# Tuning a minibinder against a Sulfitobacter response regulator

The target is a response regulator from an unclassified Sulfitobacter, possibly just one domain of it. The site is a mostly helical surface, with small and hydrophobic side chains bordered by charged ones and a short loop.

Target sequence: MTTDTLPEEIDGFLAAGMQGCLIKPLRTTMLRDILGRLDDFKQGQGEDIPLIDGDILLELYAVMERSAFVELLVQVVDEIEGARAQVSQYVSNNSYEQLARCAHKVAGSAAVVGASELQQAAAALETAAKVTGRATVVERFSAFDAKAVETAPVLREYRHGL

Starting binder, 66 residues: MKIRVHPDPSKEKILRISVELSPDGKYQTVRLEYDGLLFEFIIEDDSPFYALATALKEFREWRRQQ

Computed backbone of the complex, before any changes:
């Protein structure tokens, strides 16, 4: 049905990114209901930058099918946990190019689900690997690993409660 | 500001997301089907999750302007 008209819109999307998209109104009542559920996870944080940015996660939940959202959370958690071992190895081996690439990928995974503290720690680790020395890398690795340990269970708990 | 209400909430869901790396390894193409529309984002990054996060940020900004 909708696929019969999409080729013309695809050309517009490629040329302008989102400029060729047809308008679809936002349904605000669904966002309000979802916000109530995510507030439970936010109560355990209390930092200026939240462990999980509820607005990002709520917006994803509002627009994704439940099973697709759960699958995304599974994939992100797997990426975070797998990256911990790789990052630790690259720090130990002074493999800073590989460390920077791995940290970049984790920052992306964290950004998808609104894991803001992990995203910042991963970005800081990436920068340290590119432009600073080992003392800074070791410090940023410690901060990164602590945030990964803290973040993965929260995402799993969110997945489980869906 | 324009505010619209849809009677069928199933039409306000992303039906499909795909992320494909270009053959030269330089670009990610994120395709997103939403409410009968196809969005396509081309991001210069070799990380599929970074590209997805970027595309979803642009998509959220588009939605807020509708």
């Amino acid at each position: 049905m909708t696929t019969d008209t999409l080729p013309e819109e695809i050309d517009g999307f490629l040329a302008a990114g989102m400029q060729g998209c047809l308008i679809k109104p936002l349904r605000t009542t669904m966002l309000r209901d979802i916000l109530g559920r995510l507030d439970d996870f936010k109560q355990g944080q209390g930092e200026d930058i939240p462990l999980i940015d509820g607005d990002i996660l709520l917006e994803l939940y509002a627009v994704m099918e439940r099973s697709a959202f759960v699958e995304l959370l599974v994939q992100v958690v797997d990426e975070i946990e797998g990256a911990r071992a790789q990052v630790s190895q690259y720090v130990s081996n002074n493999s800073y190019e590989q460390l920077a690439r791995c940290a970049h990928k984790v920052a992306g995974s964290a950004a998808v689900v609104g894991a803001s503290e992990l995203q910042q720690a991963a970005a800081a680790l990436e920068t340290a690997a590119k432009v600073t020395g080992r003392a800074t890398v070791v410090e940023r690795f410690s901060a990164f690993d602590a945030k990964a340990v803290e973040t993965a269970p929260v995402l799993r708990e969110y997945r489980h409660g869906l | 500001m324009k505010i619209r209400v849809h009677p069928d909430p199933s039409k306000e869901k992303i039906l499909r997301i795909s992320v494909e790396l270009s053959p030269d390894g330089k670009y990610q193409t994120v395709r997103l089907e939403y409410d009968g529309l196809l969005f396509e984002f081309i991001i210069e990054d070799d990380s599929p999750f970074y590209a997805l996060a970027t595309a979803l940020k642009e998509f959220r900004e588009w939605r807020r302007q509708q």

Every structure and binding effect described here is predicted by computation, and none is measured.

At the start, the binder's helix lays F49, Y50, L52, A53 and L56 against the target's helices, while its R60 and R64 form salt bridges with target E59. Binder loop residues K13 and I14 hydrogen-bond to the target backbone at A62 and V63. Each trial modifies the running best, and its changes carry forward only where I say so.

## The strands and the target's N-terminal stretch

Trial 1 makes K2→R and A51→S, and the variant is predicted to bind worse than the start. Neither binder K2, in the first strand, nor A51, in the helix, has a steady target contact, and the variant cannot be placed reliably. Serine suits helices less than alanine does, which may matter, but the two changes are not separated.

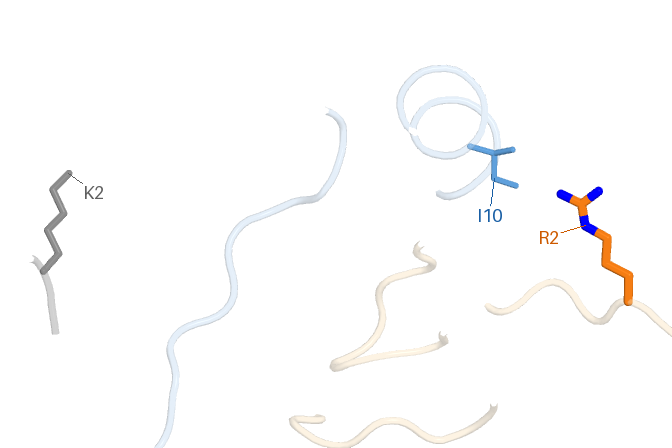
K2→R near target I10, with the variant overlaid on the earlier pose, the old side chain gray, the new orange and the target blue. Here and below, any dashes link polar atoms that lie close in one sampled model; some don't hold up in repeat predictions, and the text doesn't count them.

Trial 2 combines K11→P, L21→P and L38→E, and the predicted affinity about equals that of the running best. The binder's fourth strand loses L38's packing against target I10, while positions 11 and 21 stay off the interface. That hydrophobic contact looks dispensable.

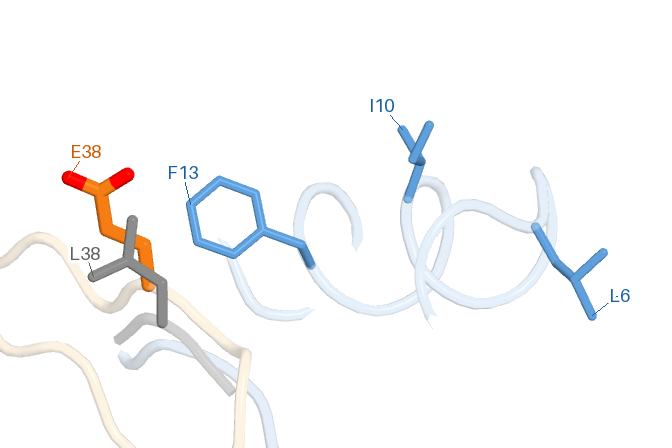
L38→E beside target L6, I10 and F13.

Trial 3 evaluates I3→R, S10→N and Q28→T, and the computed call is favorable, so all three carry forward. None of these strand and loop positions holds a target contact before or after, so direct contacts don't explain the gain. The binder adopts a different pose, with its L38 against target T5 and L6.

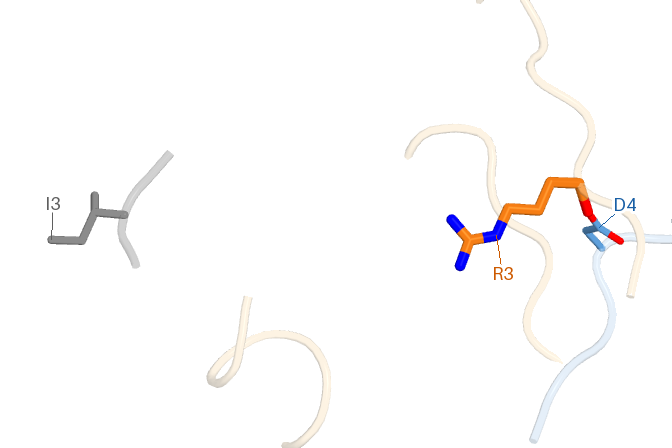
I3→R near target D4, with the old binder overlaid on the new pose.

Trial 4 brings R3→V, S18→E and V19→R, a variant expected to bind worse. In the binder's second strand, S18 and V19 only graze target I10 and G12. The new R19 hydrogen-bonds to target Q75, but the pose shifts, separating binder Y34 from target V63 and binder R60 from target I56. Lost packing may outweigh the new contacts.

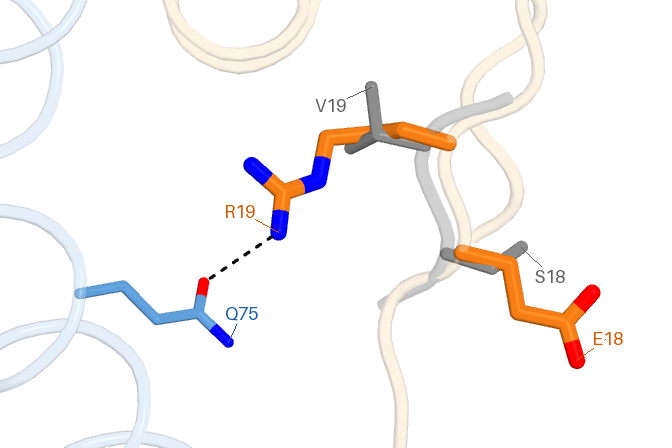
V19→R and S18→E with target Q75, the old binder overlaid on the new pose.

In trial 5, the modelled affinity conferred by L38→S and S47→K trails that of the running best by a wide margin. Beforehand, binder L38 rests on target T5 and L6, and loop residue S47 brushes target H104 and K105. Afterward, no dependable pose emerges. A lysine beside target K105 could be repelled, though that change is not isolated.

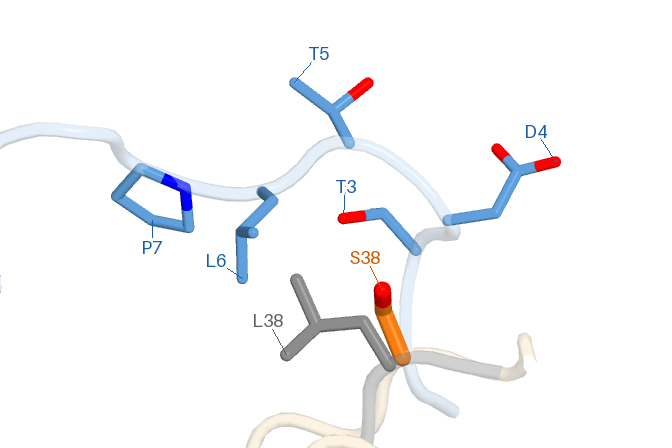
L38→S with target T3, D4, T5, L6 and P7, the variant overlaid on the earlier pose.

## The helix face and its neighbors

Trial 6 makes E12→L, V19→Q and L56→I, and the variant is predicted to bind far worse. It has no trustworthy pose. Binder E12 and V19 start with only glancing contacts, whereas L56 sits against target L60. Isoleucine branches closer to the backbone and might fit that helical position poorly.

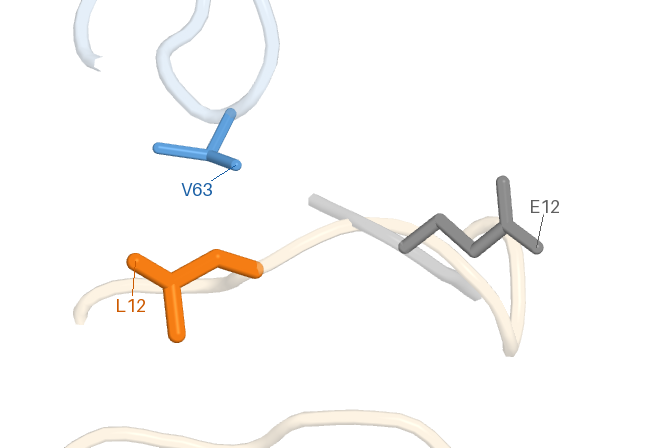
E12→L near target V63, with the variant overlaid on the earlier pose.

In trial 7, K2→H, I17→G, Y50→T and A53→W give a computed affinity far below that of the running best. Binder Y50 covers target H104 and G108, which threonine hardly reaches. W53 still meets target A111 and V112, but in a different pose, suggesting that the ring is too bulky. Binder positions 2 and 17 make no steady contact, although glycine could weaken the second strand.

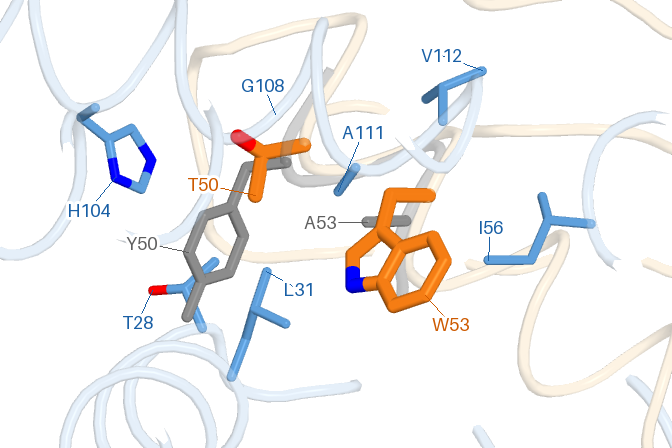
A53→W and Y50→T with target H104, G108, A111 and V112, the old binder overlaid on the new pose.

Trial 8 evaluates E12→Y, V19→I and E33→V, and the predicted effect is neutral. Binder position 12 still skims target A62 and V63, position 19 trades a faint contact with target G12 for one with P7, and position 33 leaves target L6. Such marginal contacts seem to count for little.

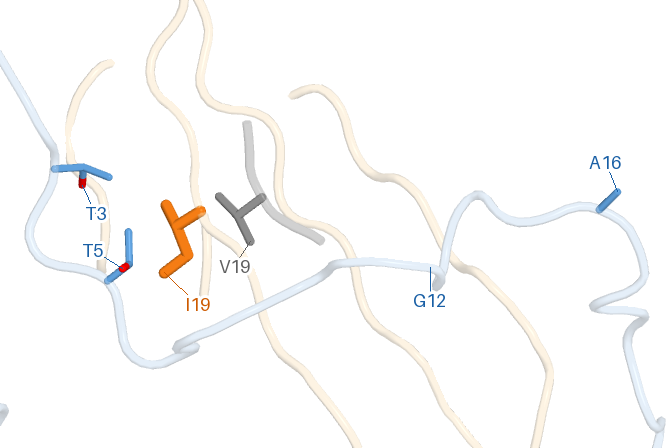
V19→I with target T3, T5, G12 and A16.

Trial 9 makes V19→I, R31→Q, L38→A and Y50→W, and the variant is expected to bind about equally. Tryptophan keeps the contacts with target H104 and G108 and adds A107 and A111, whose small side chains leave room for a broad ring. Meanwhile, the binder's strands let go of target T5, L6 and P7, so gains and losses may cancel. Losing binder L38 is again tolerated, which points toward S47→K as the trouble in trial 5.

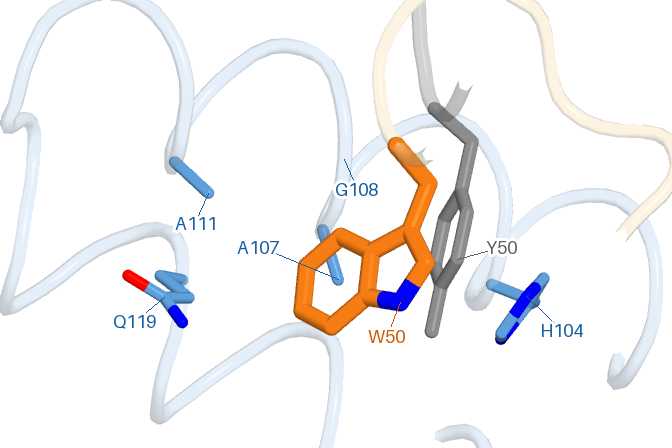
Y50→W with target H104, A107, G108, A111 and Q119.

In trial 10, the predicted affinity with S18→Y, D45→H and P48→L falls far short of the running best's. Beforehand, binder S18 grazes target I10, P48 rests on target A16, and loop residue D45 hydrogen-bonds to target H104. Removing that carboxylate from beside the histidine is a plausible cause, but the variant's pose is too uncertain to tell.

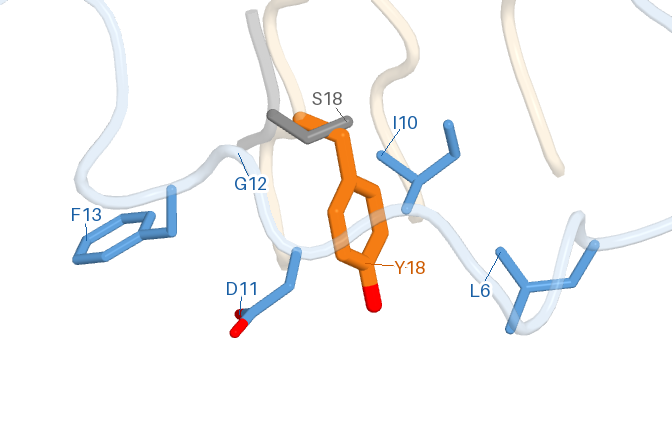
S18→Y with target L6, I10, D11, G12 and F13, the variant overlaid on the earlier pose.

## Around target V63 and the adjoining helices

Trial 11 evaluates K2→R and I14→L, and the computed call is strongly favorable, so both carry forward. The backbone hydrogen bond and packing with target V63 pass from binder residue 14 to L15. Binder I17 now reaches target M64, while K13 releases target A62 and V63. Since R2 has no steady contact, the likelier explanation is this one-residue slide, which brings hydrophobic side chains onto a hydrophobic patch.

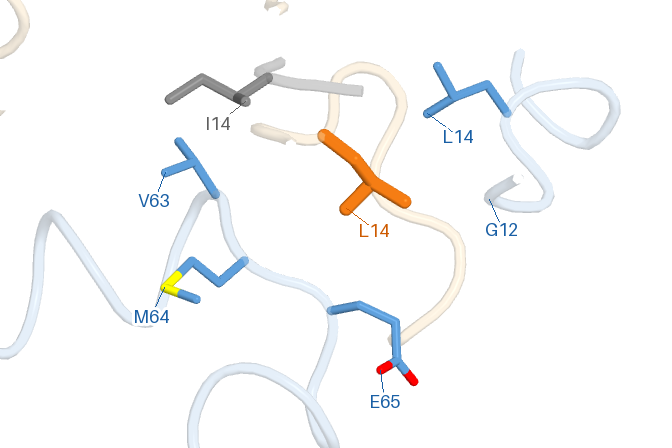
I14→L with target G12, L14, V63, M64 and E65.

Trial 12 makes R2→E, D8→T and A53→G, and the variant is predicted to bind worse. Binder positions 2 and 8 remain off the interface. A53's methyl group nestles against target A111 and V112, whereas glycine only brushes V112, and binder F49 loses that valine too. Poorer packing and a floppier helix could both contribute.

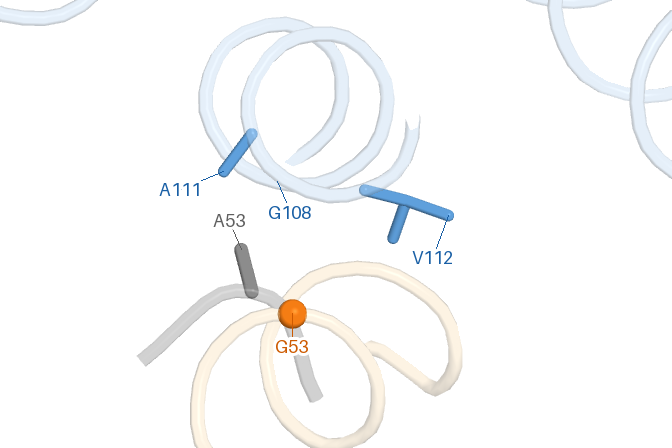
A53→G opposite target G108, A111 and V112.

In trial 13, the modelled affinity conferred by H6→R and E12→D trails that of the running best. Binder position 6 has no steady contact either way, and D12 gains just a light touch on target A62 and V63. The loop slides back, however: binder L14 takes over target V63 from L15, and I17 leaves target M64. This supports the idea that the loop's register matters.

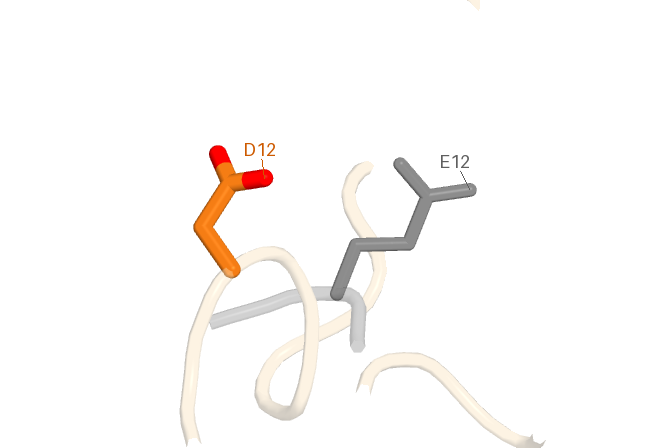
E12→D, with the old binder overlaid on the new pose and no target residue near enough to draw.

Trial 14 evaluates H6→F and L14→Y, and the prediction is neutral. Tyrosine lies against target M64 and E65, which leucine only skims, while binder position 6 stays clear. The pose differs, and the fuller contact brings no evident benefit.

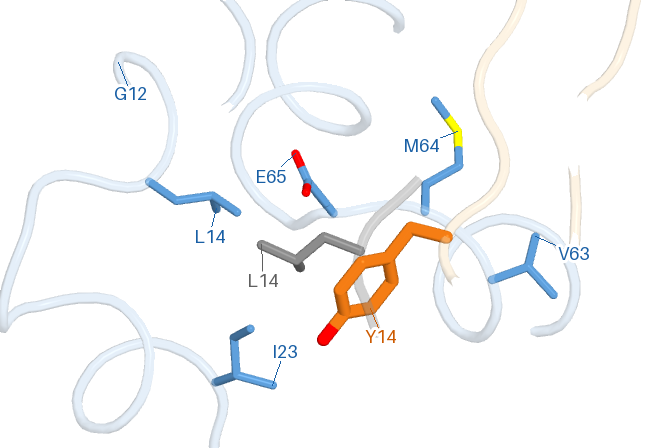
L14→Y with target residues including V63, M64 and E65.

Trial 15 makes I17→V and Y34→H, and the variant is expected to bind far worse. Valine, one carbon smaller, loses isoleucine's contact with target M64. In the binder's third strand, histidine still meets target V63, but with a smaller, more polar ring than tyrosine. Either change could thin the hydrophobic cover over this patch.

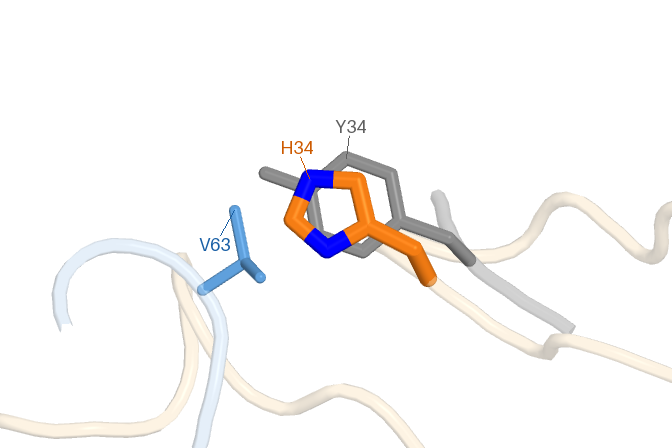
Y34→H beside target V63, with the old binder overlaid on the new pose.

In trial 16, the predicted affinity conferred by H6→R, L14→I, E33→R and E61→A exceeds that of the running best, and all four carry forward. Replacing binder E33 removes a negative charge near target E8, plausibly easing repulsion, though R33, R6 and A61 make no steady contacts. The restored I14 settles against target E65, and binder L15 keeps target V63 while adding M64. The shifted register therefore doesn't require leucine at position 14.

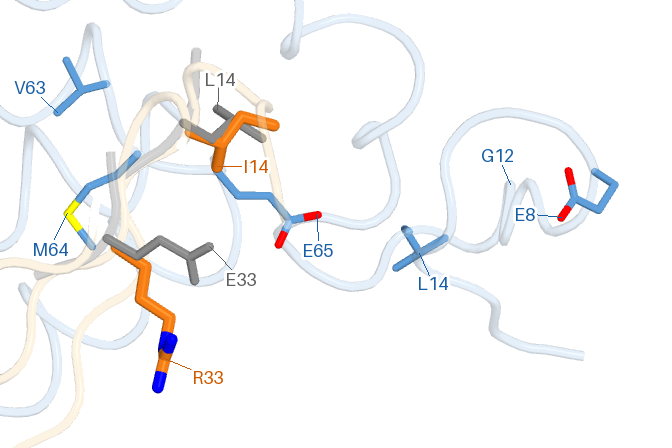
L14→I and E33→R with target E8, G12, L14, V63, M64 and E65.

## The whole interface

The overall best comes from trial 16 and is predicted to bind far better than the start, with a confidently modelled interface. It carries K2→R, I3→R, H6→R, S10→N, Q28→T, E33→R and E61→A.

Final sequence: MRRRVRPDPNKEKILRISVELSPDGKYTTVRLRYDGLLFEFIIEDDSPFYALATALKEFRAWRRQQ

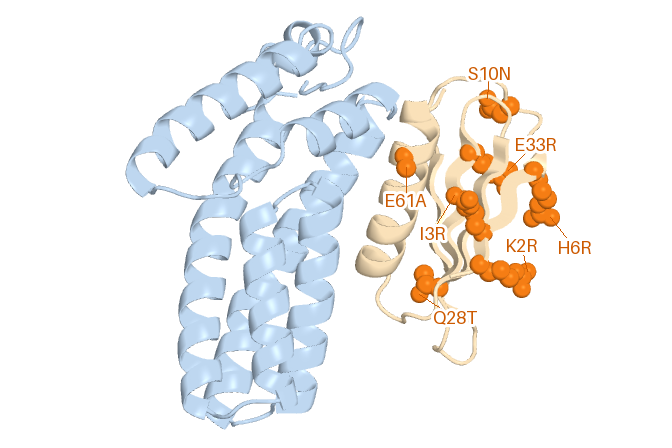
The final complex, with the target pale blue, the binder pale orange and side chains that differ from the start as orange spheres.

None of those substitutions makes a steady target contact, so they presumably act indirectly. Because changes always come in groups, individual preferences remain inferences.

The predictions favor a closely fitting hydrophobic helix on the binder: an aromatic at 50 over target H104 and G108, alanine at 53 against target A111 and V112, and leucine at 56 on target L60. Binder F49 and L52 complete this face but are never varied. At the rim, binder D45 pairs with target H104, D46 with target R101, and R64 with target E59.

At target V63 and M64, the predictions favor a backbone hydrogen bond from binder L15, with hydrophobic cover from L15, I17 and Y34. They disfavor variants that shrink binder positions 17, 34 or 50, put glycine or tryptophan at 53, replace D45, place lysine at 47, or slide the loop back.